# An antibody Fv against a dinitrogenase iron-molybdenum cofactor biosynthesis domain

The site's most distinctive residue was the target's very last, an alanine just beyond a helix. The target was a dinitrogenase iron-molybdenum cofactor biosynthesis domain-containing protein from Desulfurobacteriaceae. All structures and binding outcomes here were computed, and none was measured.

Target: MRIAVPVNEDNGLDSTICEHFGHAPYFAIIDVEGESINLSIFPNPAVEHAAGQIPRMLAEKGVNMIIASRMGEKAKLFFKQFGIEAVTGASGTLKDIISRITA

Starting Fv: VH: EVQLLESGGGVVQPGGSLRLSCAASGFWIFFHEMNWVRQAPGRGLEWVSAIGALNGPTYYADSVKGRFTISRDNSKNTLYLQMNSLRAEDTAVYYCAKLHRVVKVMGNPVVNDYWGQGTLVTVSS VL: DIVMTQSPLSLPVTPGEPASISCRSSQSLLDSKGNNRLDWYLQKPGQSPQLLIYLASNRFSGVPDRFSGSGSGTDFTLKISRVEAEDVGVYYCMQDLQYPITFGQGTRLEIK

Co-folded model of the target and the binder:
Amino acid sequence: MRIAVPVNEDNGLDSTICEHFGHAPYFAIIDVEGESINLSIFPNPAVEHAAGQIPRMLAEKGVNMIIASRMGEKAKLFFKQFGIEAVTGASGTLKDIISRITA
Amino acid sequence: EVQLLESGGGVVQPGGSLRLSCAASGFWIFFHEMNWVRQAPGRGLEWVSAIGALNGPTYYADSVKGRFTISRDNSKNTLYLQMNSLRAEDTAVYYCAKLHRVVKVMGNPVVNDYWGQGTLVTVSS
Amino acid sequence: DIVMTQSPLSLPVTPGEPASISCRSSQSLLDSKGNNRLDWYLQKPGQSPQLLIYLASNRFSGVPDRFSGSGSGTDFTLKISRVEAEDVGVYYCMQDLQYPITFGQGTRLEIK
């Protein structure tokens, strides 16, 4: 499983979740493979405002799920069209997110 | 703080049905194998059923196959056990459990194990 | 099914003395990664089971170092170097190598 999280900085596990996925300066990739979880972070290549640009980019990276703070219903539909499940209501750091996944 | 809270136990006649619930907080059950384990009064632990991580397969002890159904609702973060055709030998405390699994986070091992407090099911005339 | 057999089933112990509990499986618990899929649980009176030892020999977080696990393949041992009053309860070994997950019969540890 490959999970994307919009983040404010590239600071490993201490990176904070960006509330607005569309304007996130970075995306974290959490790879859940059997009994291993690995993290990588990359700058958001999207420049702005084409609906579906971020869902398409993440789908091309093999992302199956996005975990975000909040997301409009239109955005959730775009993610669904690209085969990406959207989970909302997340807050805190990547450490907090990974703790909920690994618990 | 991680918590597993079972509910839905009670007294039921043989042949009856009950649905047990296990509300989870502090983690997302979708990422984990979730288990039901029961203990008859004065007896040992008996595994009943599991549902795999990532909506994986379901498994059942032979003693409950065809009568019990494990499921989960990820949006409610809740595990269920539907128990049909109940028998006297199904009388037990039923525990919801996330059994330990070693997971390497960035190469570092993480181990957790969680059990609820249990809910009593009594099958009696 | 993998049958788990514990010995003894009843274990009266004087406080401060050592205790030893044996668990034998009907087949090897060694997995493809080289881990023995054997866990030890304690159920104190009126409580839910709690993990003591995982993968045969690793102490779970918060478990006192007087508890130790050993063994491989089919023969496993839980040792308590000095029994304390709080150690009273029923000890179970469990395997999760394959379904169905199975437990030993339990060893009731009591203070003499």

HC and LC mark the binder's heavy and light chains, each numbered sequentially. Initially, CDR-H1 covered a hydrophobic patch around target I101, CDR-H3 ran alongside the strand carrying I37, and LC K33 formed a salt bridge with target E35. The starting design was the first lead.

## Round 1: HC F to A at 31, N to T at 112

Adding F to A at position 31 and N to T at position 112 made no appreciable difference to predicted binding. In CDR-H1, the alanine gave up packing on target I3 and I101, though HC F30 reached I3. In CDR-H3, the threonine gained a hydrogen bond to the target T102 backbone, while HC K98 lost its bond to A103. Gains and losses may have cancelled, and neither substitution was kept.

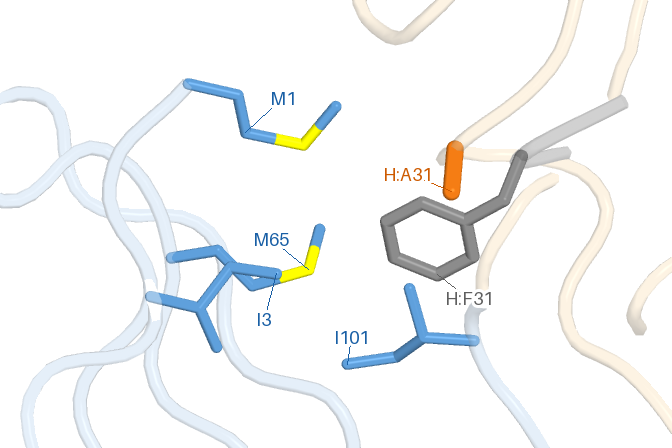
HC F to A at 31 near target M1, I3, M65 and I101, with old side chains gray, new ones orange and target residues blue. Throughout, dashed lines are the polar contacts of just the one model drawn; only those that persist from model to model count as bonds in the text.

## Round 2: HC V to R at 102, Y to H at 114

Per the model, V to R at position 102 with Y to H at position 114 probably left affinity unchanged. Both lay in CDR-H3. The arginine, like the valine, only grazed target E35, and the smaller histidine mostly withdrew from A103. The current lead stayed.

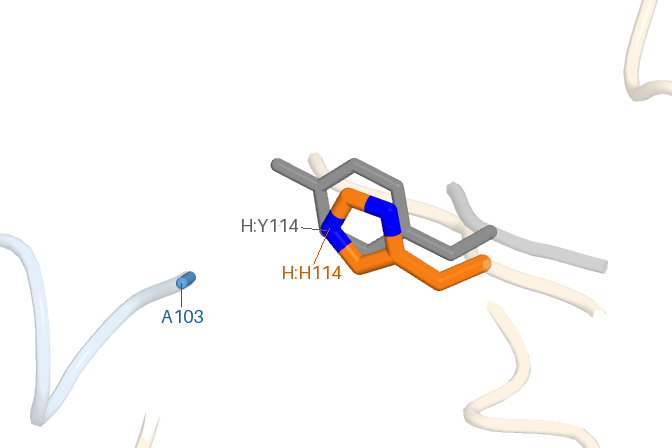
HC Y to H at 114 beside target A103.

## Round 3: HC K to F at 104, Y to H at 114

For the variant with K to F at position 104 and Y to H at position 114, we expected stronger binding than the current lead's. CDR-H3 position 104 kept its backbone hydrogen bonds to target E35 and I37, and HC V105 traded T102 for I37. Since the histidine had appeared in a neutral pair, the phenylalanine was the likelier contributor, though it was not isolated. Both were carried forward.

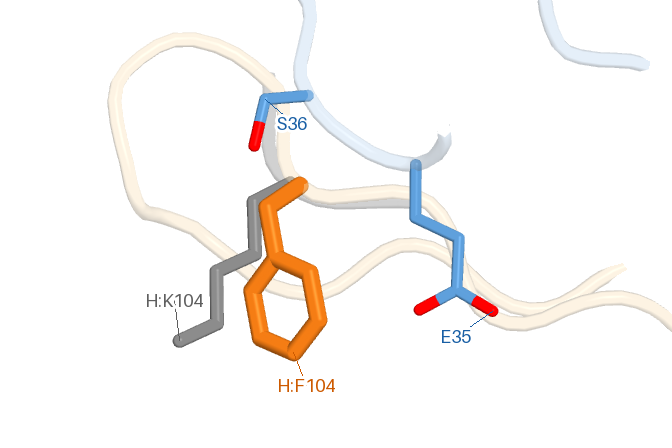
HC K to F at 104 beside target E35 and S36.

## Round 4: HC V to R at 102, N to T at 112

With V to R at position 102 and N to T at position 112, the binder was expected to bind more tightly. The threonine preserved the asparagine's hydrogen bond to the target T102 backbone, and HC V103 shifted from I37 onto E35 and T102. The arginine hardly touched E35, although its charge might have complemented that acid. The pair became part of the current lead.

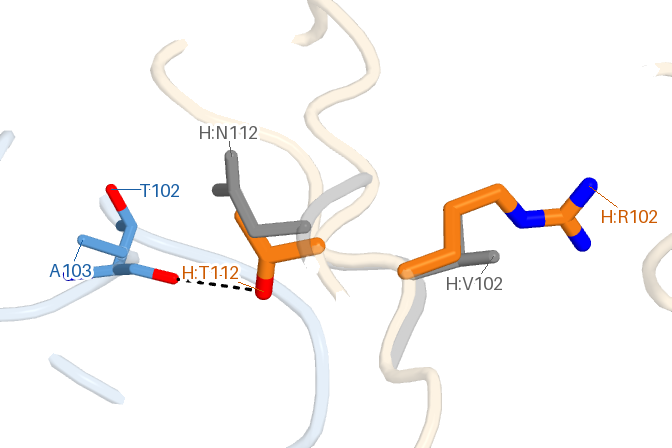
HC N to T at 112 and V to R at 102, with target T102 and A103.

## Round 5: HC V to I at 103, T to V at 112

Engineered into the current lead, V to I at position 103 and T to V at position 112 loosened predicted binding. The CDR-H3 isoleucine packed on target I37 instead of E35. Valine, shaped like threonine but lacking its hydroxyl, lost the hydrogen bond to T102, a plausible cause. Both were dropped.

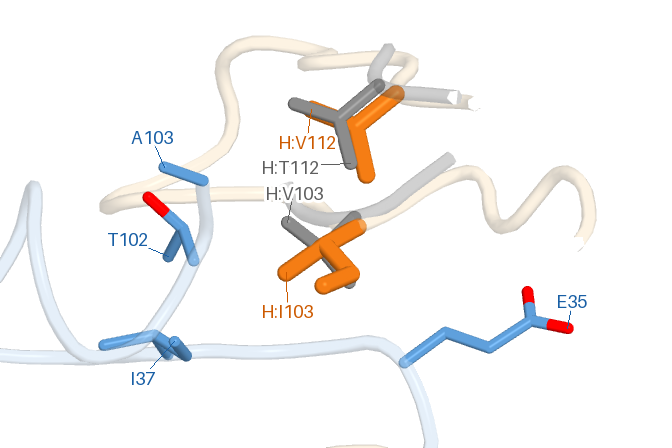
HC V to I at 103 and T to V at 112, with target E35, I37, T102 and A103.

## Round 6: HC R to I at 102, T to N at 112

The variant with R to I at position 102 and T to N at position 112, set against the current lead, was a weaker binder in the model. Asparagine still bonded to target T102, so that bond alone was apparently insufficient. A positive charge near E35 disappeared, and HC V103 slid back to I37. Neither substitution stayed.

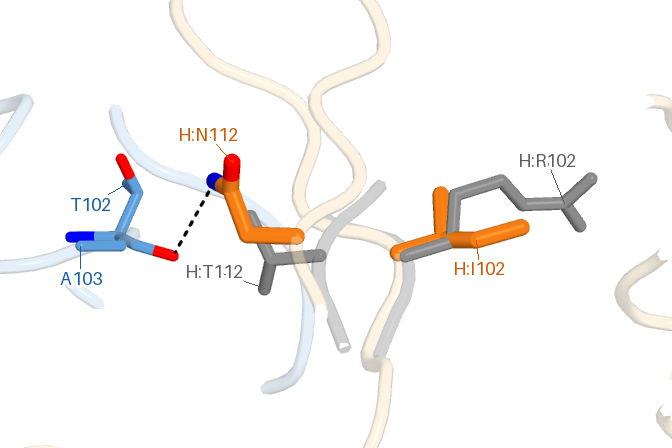
HC T to N at 112 and R to I at 102, with target T102 and A103.

## Round 7: HC K to N at 98

Adding K to N at position 98 left predicted binding about the same. The shorter CDR-H3 side chain fell away from target A103, but HC H32 packed there instead, perhaps compensating. The lysine remained.

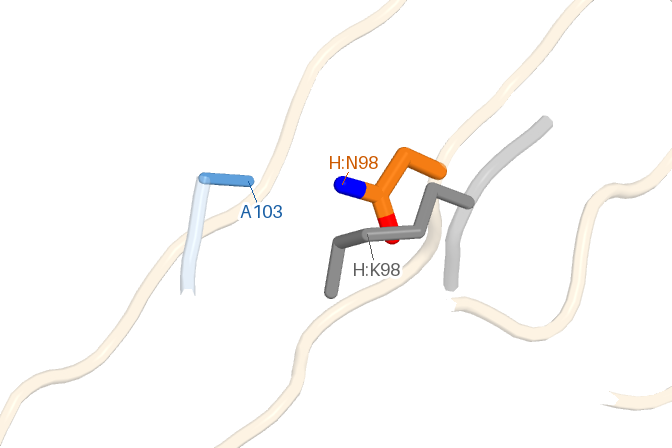
HC K to N at 98 beside target A103.

## Round 8: HC H to F at 100, D to A at 113

Per the model, H to F at position 100 with D to A at position 113 probably boosted affinity. Neither CDR-H3 position made steady target contact before or after, so the effect was presumably indirect. HC K98 switched from packing on target A103 to bonding with its backbone, possibly helped by removal of a nearby negative charge. Both were adopted.

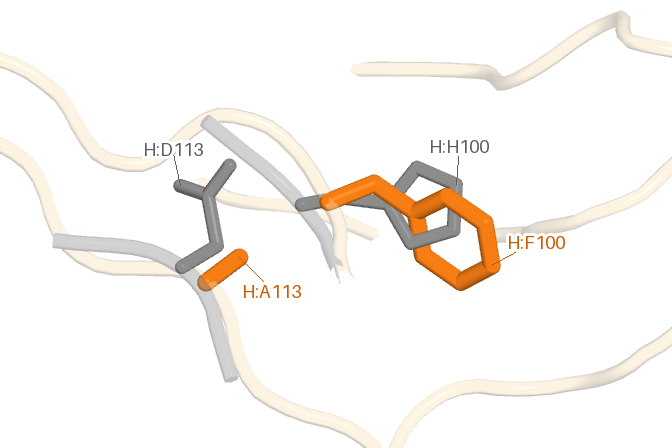
HC H to F at 100 and D to A at 113, with no target residue close enough to draw.

## Round 9: HC F to M at 31

For the variant with F to M at position 31, we expected binding on par with the current lead's. Methionine covered target I3 and I101 as phenylalanine had, suggesting that no ring was needed. HC W28 and F30 reached target V87, while F30 left M1. The substitution was not kept.

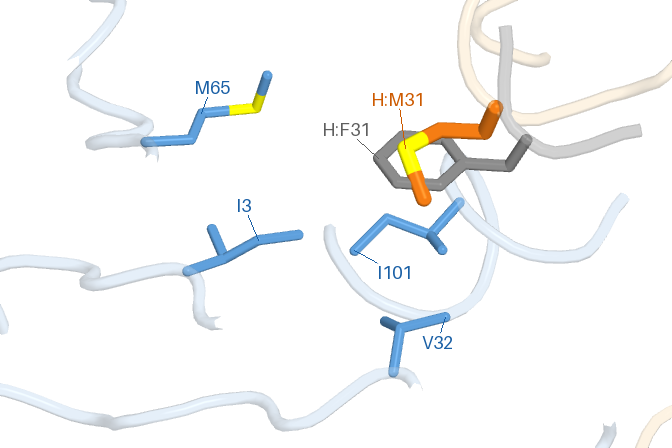
HC F to M at 31 among target I3, V32, M65 and I101.

## Round 10: HC F to L at 104

With F to L at position 104, the binder was expected to bind less tightly. The backbone bonds to target E35 and I37 survived, so the contacts offered no explanation. Hydrophobicity alone seemed insufficient, and the flat ring may have suited this strand edge better. Phenylalanine stayed.

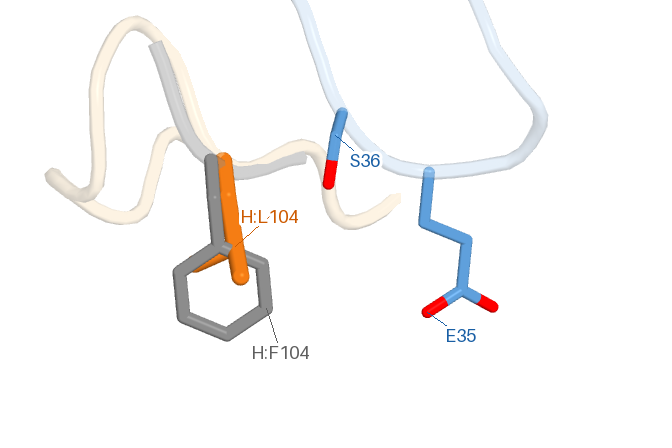
HC F to L at 104 beside target E35 and S36.

## Round 11: HC H to Q at 32, F to R at 104

Engineered into the current lead, H to Q at position 32 and F to R at position 104 weakened modelled binding. The CDR-H1 glutamine bonded to the backbone of target I101 and A103 but lost histidine's packing on T102. Arginine kept the backbone pairing without forming a salt bridge to E35. Either lost ring could have mattered, and both substitutions were discarded.

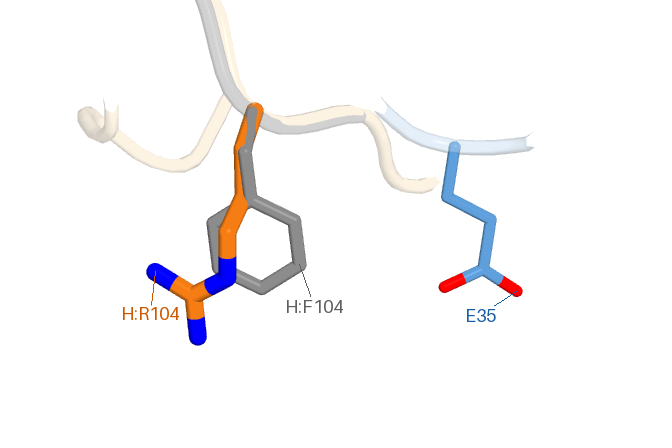
HC F to R at 104 beside target E35.

## Round 12: HC F to S at 30, K to W at 98

The variant with F to S at position 30 and K to W at position 98, set against the current lead, was predicted to be an equivalent binder. Serine abandoned target M1 and M65, and tryptophan replaced a hydrogen bond to A103 with packing. HC F31 picked up M65 and HC W28 reached V87, perhaps offsetting the losses. The current lead was unchanged.

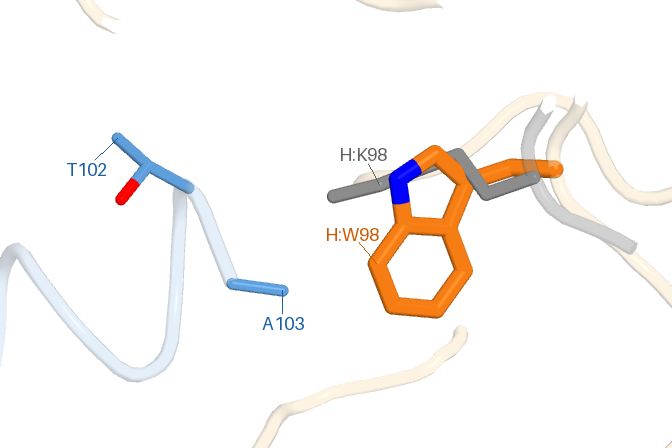
HC K to W at 98 beside target T102 and A103.

## Round 13: HC G to D at 26, F to P at 27

Adding G to D at position 26 and F to P at position 27 made predicted binding weaker. Both new CDR-H1 residues packed on target R100, but the aspartate formed no salt bridge and the proline lost phenylalanine's contact with A103. Replacing glycine and introducing proline may also have strained the loop. Neither was retained.

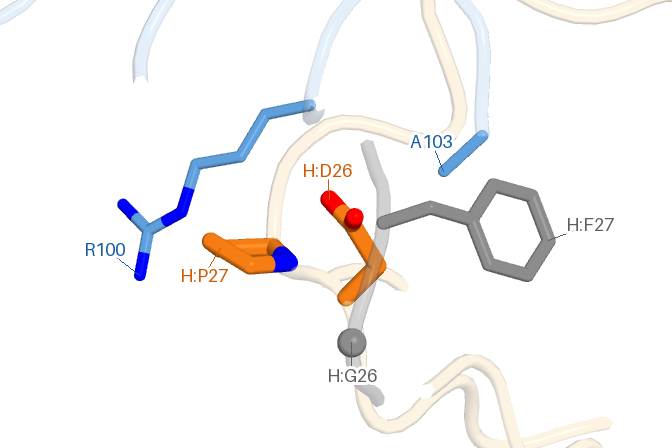
HC F to P at 27 and G to D at 26 near target R100 and A103, with the old binder laid onto the new pose.

## Round 14: HC F to K at 104, M to D at 106

Per the model, F to K at position 104 with M to D at position 106 probably lowered affinity sharply. The CDR-H3 methionine had packed on target L13 and L39. Aspartate lost that packing, despite gaining a hydrogen bond to the L39 backbone. A charge against two leucines likely compounded the loss of the ring at 104, and the pair was dropped.

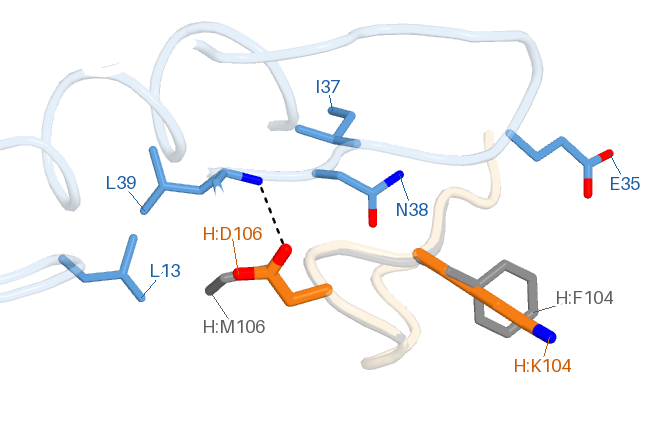
HC M to D at 106 and F to K at 104, with target L13, E35, I37, N38 and L39.

## Round 15: HC G to S at 26, L to V at 54

For the variant with G to S at position 26 and L to V at position 54, we expected binding to match the current lead's. Serine, like glycine, merely brushed target R100 and A103, and the CDR-H2 valine kept leucine's packing on M1. These conservative substitutions seemed tolerated but were not adopted.

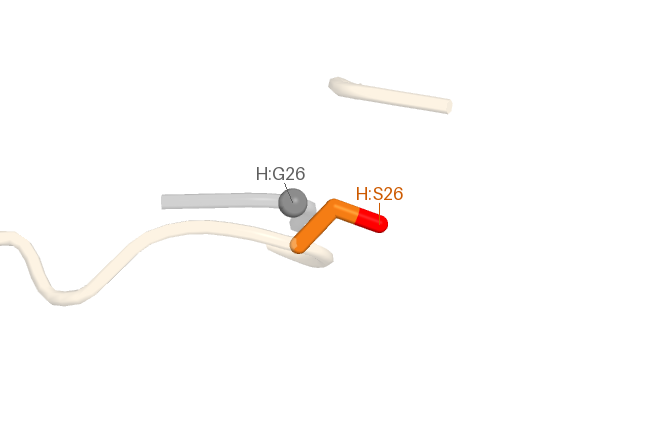
HC G to S at 26, with no target residue close enough to draw.

## Round 16: HC W to E at 28, F to R at 104

With W to E at position 28 and F to R at position 104, the binder was expected to bind far less tightly. The CDR-H1 tryptophan had lain against target I67, I97, R100 and I101, whereas glutamate held only R100. The earlier pair containing arginine at 104 had cost less, suggesting that uncovering the three isoleucines did much of the damage. Both were rejected.

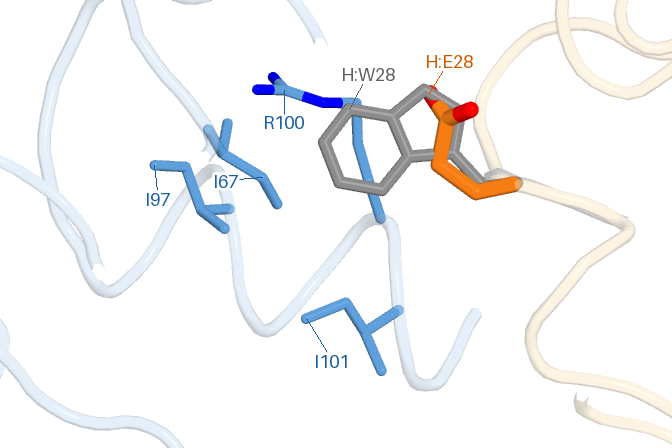
HC W to E at 28 among target I67, I97, R100 and I101.

## Round 17: HC F to A at 31

Engineered into the current lead, F to A at position 31 tightened predicted binding. Alanine relinquished packing on target I3 and I101, but HC F30 took over I3 and HC W28 extended to V87 and A90. Removing bulk apparently let these neighbors settle in. In round 1, with a second substitution and a different background, there had been no gain, so context seemed to matter. The alanine was kept.

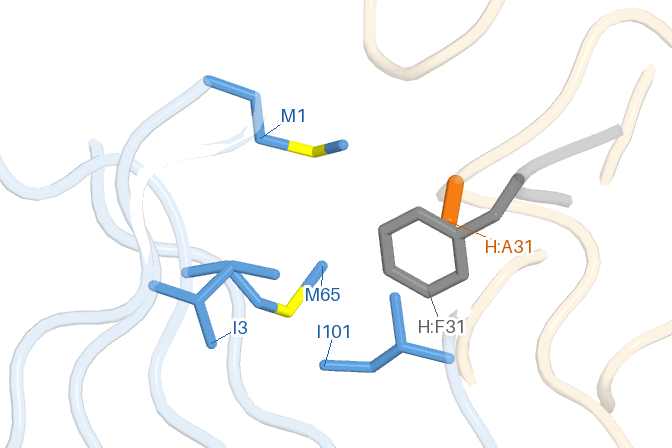
HC F to A at 31 near target M1, I3, M65 and I101.

## What the predictions favored

The round 17 design was the best overall, with a confidently modelled interface and far stronger predicted binding than the start. It carried HC A31, F100, R102, F104, T112, A113 and H114.

Final Fv: VH: EVQLLESGGGVVQPGGSLRLSCAASGFWIFAHEMNWVRQAPGRGLEWVSAIGALNGPTYYADSVKGRFTISRDNSKNTLYLQMNSLRAEDTAVYYCAKLFRRVFVMGNPVVTAHWGQGTLVTVSS VL: DIVMTQSPLSLPVTPGEPASISCRSSQSLLDSKGNNRLDWYLQKPGQSPQLLIYLASNRFSGVPDRFSGSGSGTDFTLKISRVEAEDVGVYYCMQDLQYPITFGQGTRLEIK

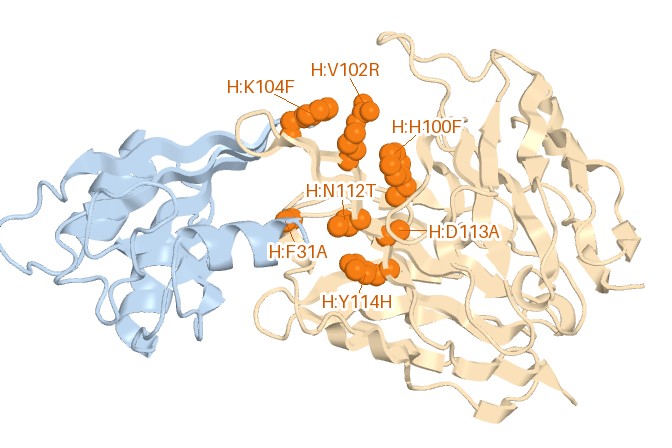
The final complex, with the target pale blue, the binder pale orange and side chains differing from the start as orange spheres.

On the target's hydrophobic patch, the predictions favored a large aromatic at HC 28 covering I67, V87, A90, I97 and I101. In the final background, a small residue did best at HC 31, alongside an F30 that packed broadly but had seemed replaceable earlier.

Along the strand edge, they favored backbone pairing with target E35 and I37, phenylalanine at HC 104, and a hydrophobic HC 106 facing L13. In the final model, HC R102 and LC K33 both formed salt bridges with E35. At the target's C-terminus, they favored hydrogen bond donors for the exposed backbone, notably HC T112, while HC 98 tolerated variety. HC F100 and A113 helped as a pair without steady target contact.

The substitutions to avoid were leucine at HC 104 and, judging from paired changes, acids at HC 28 or 106, basic residues at HC 104, valine at HC 112, and aspartate with proline at HC 26 and 27.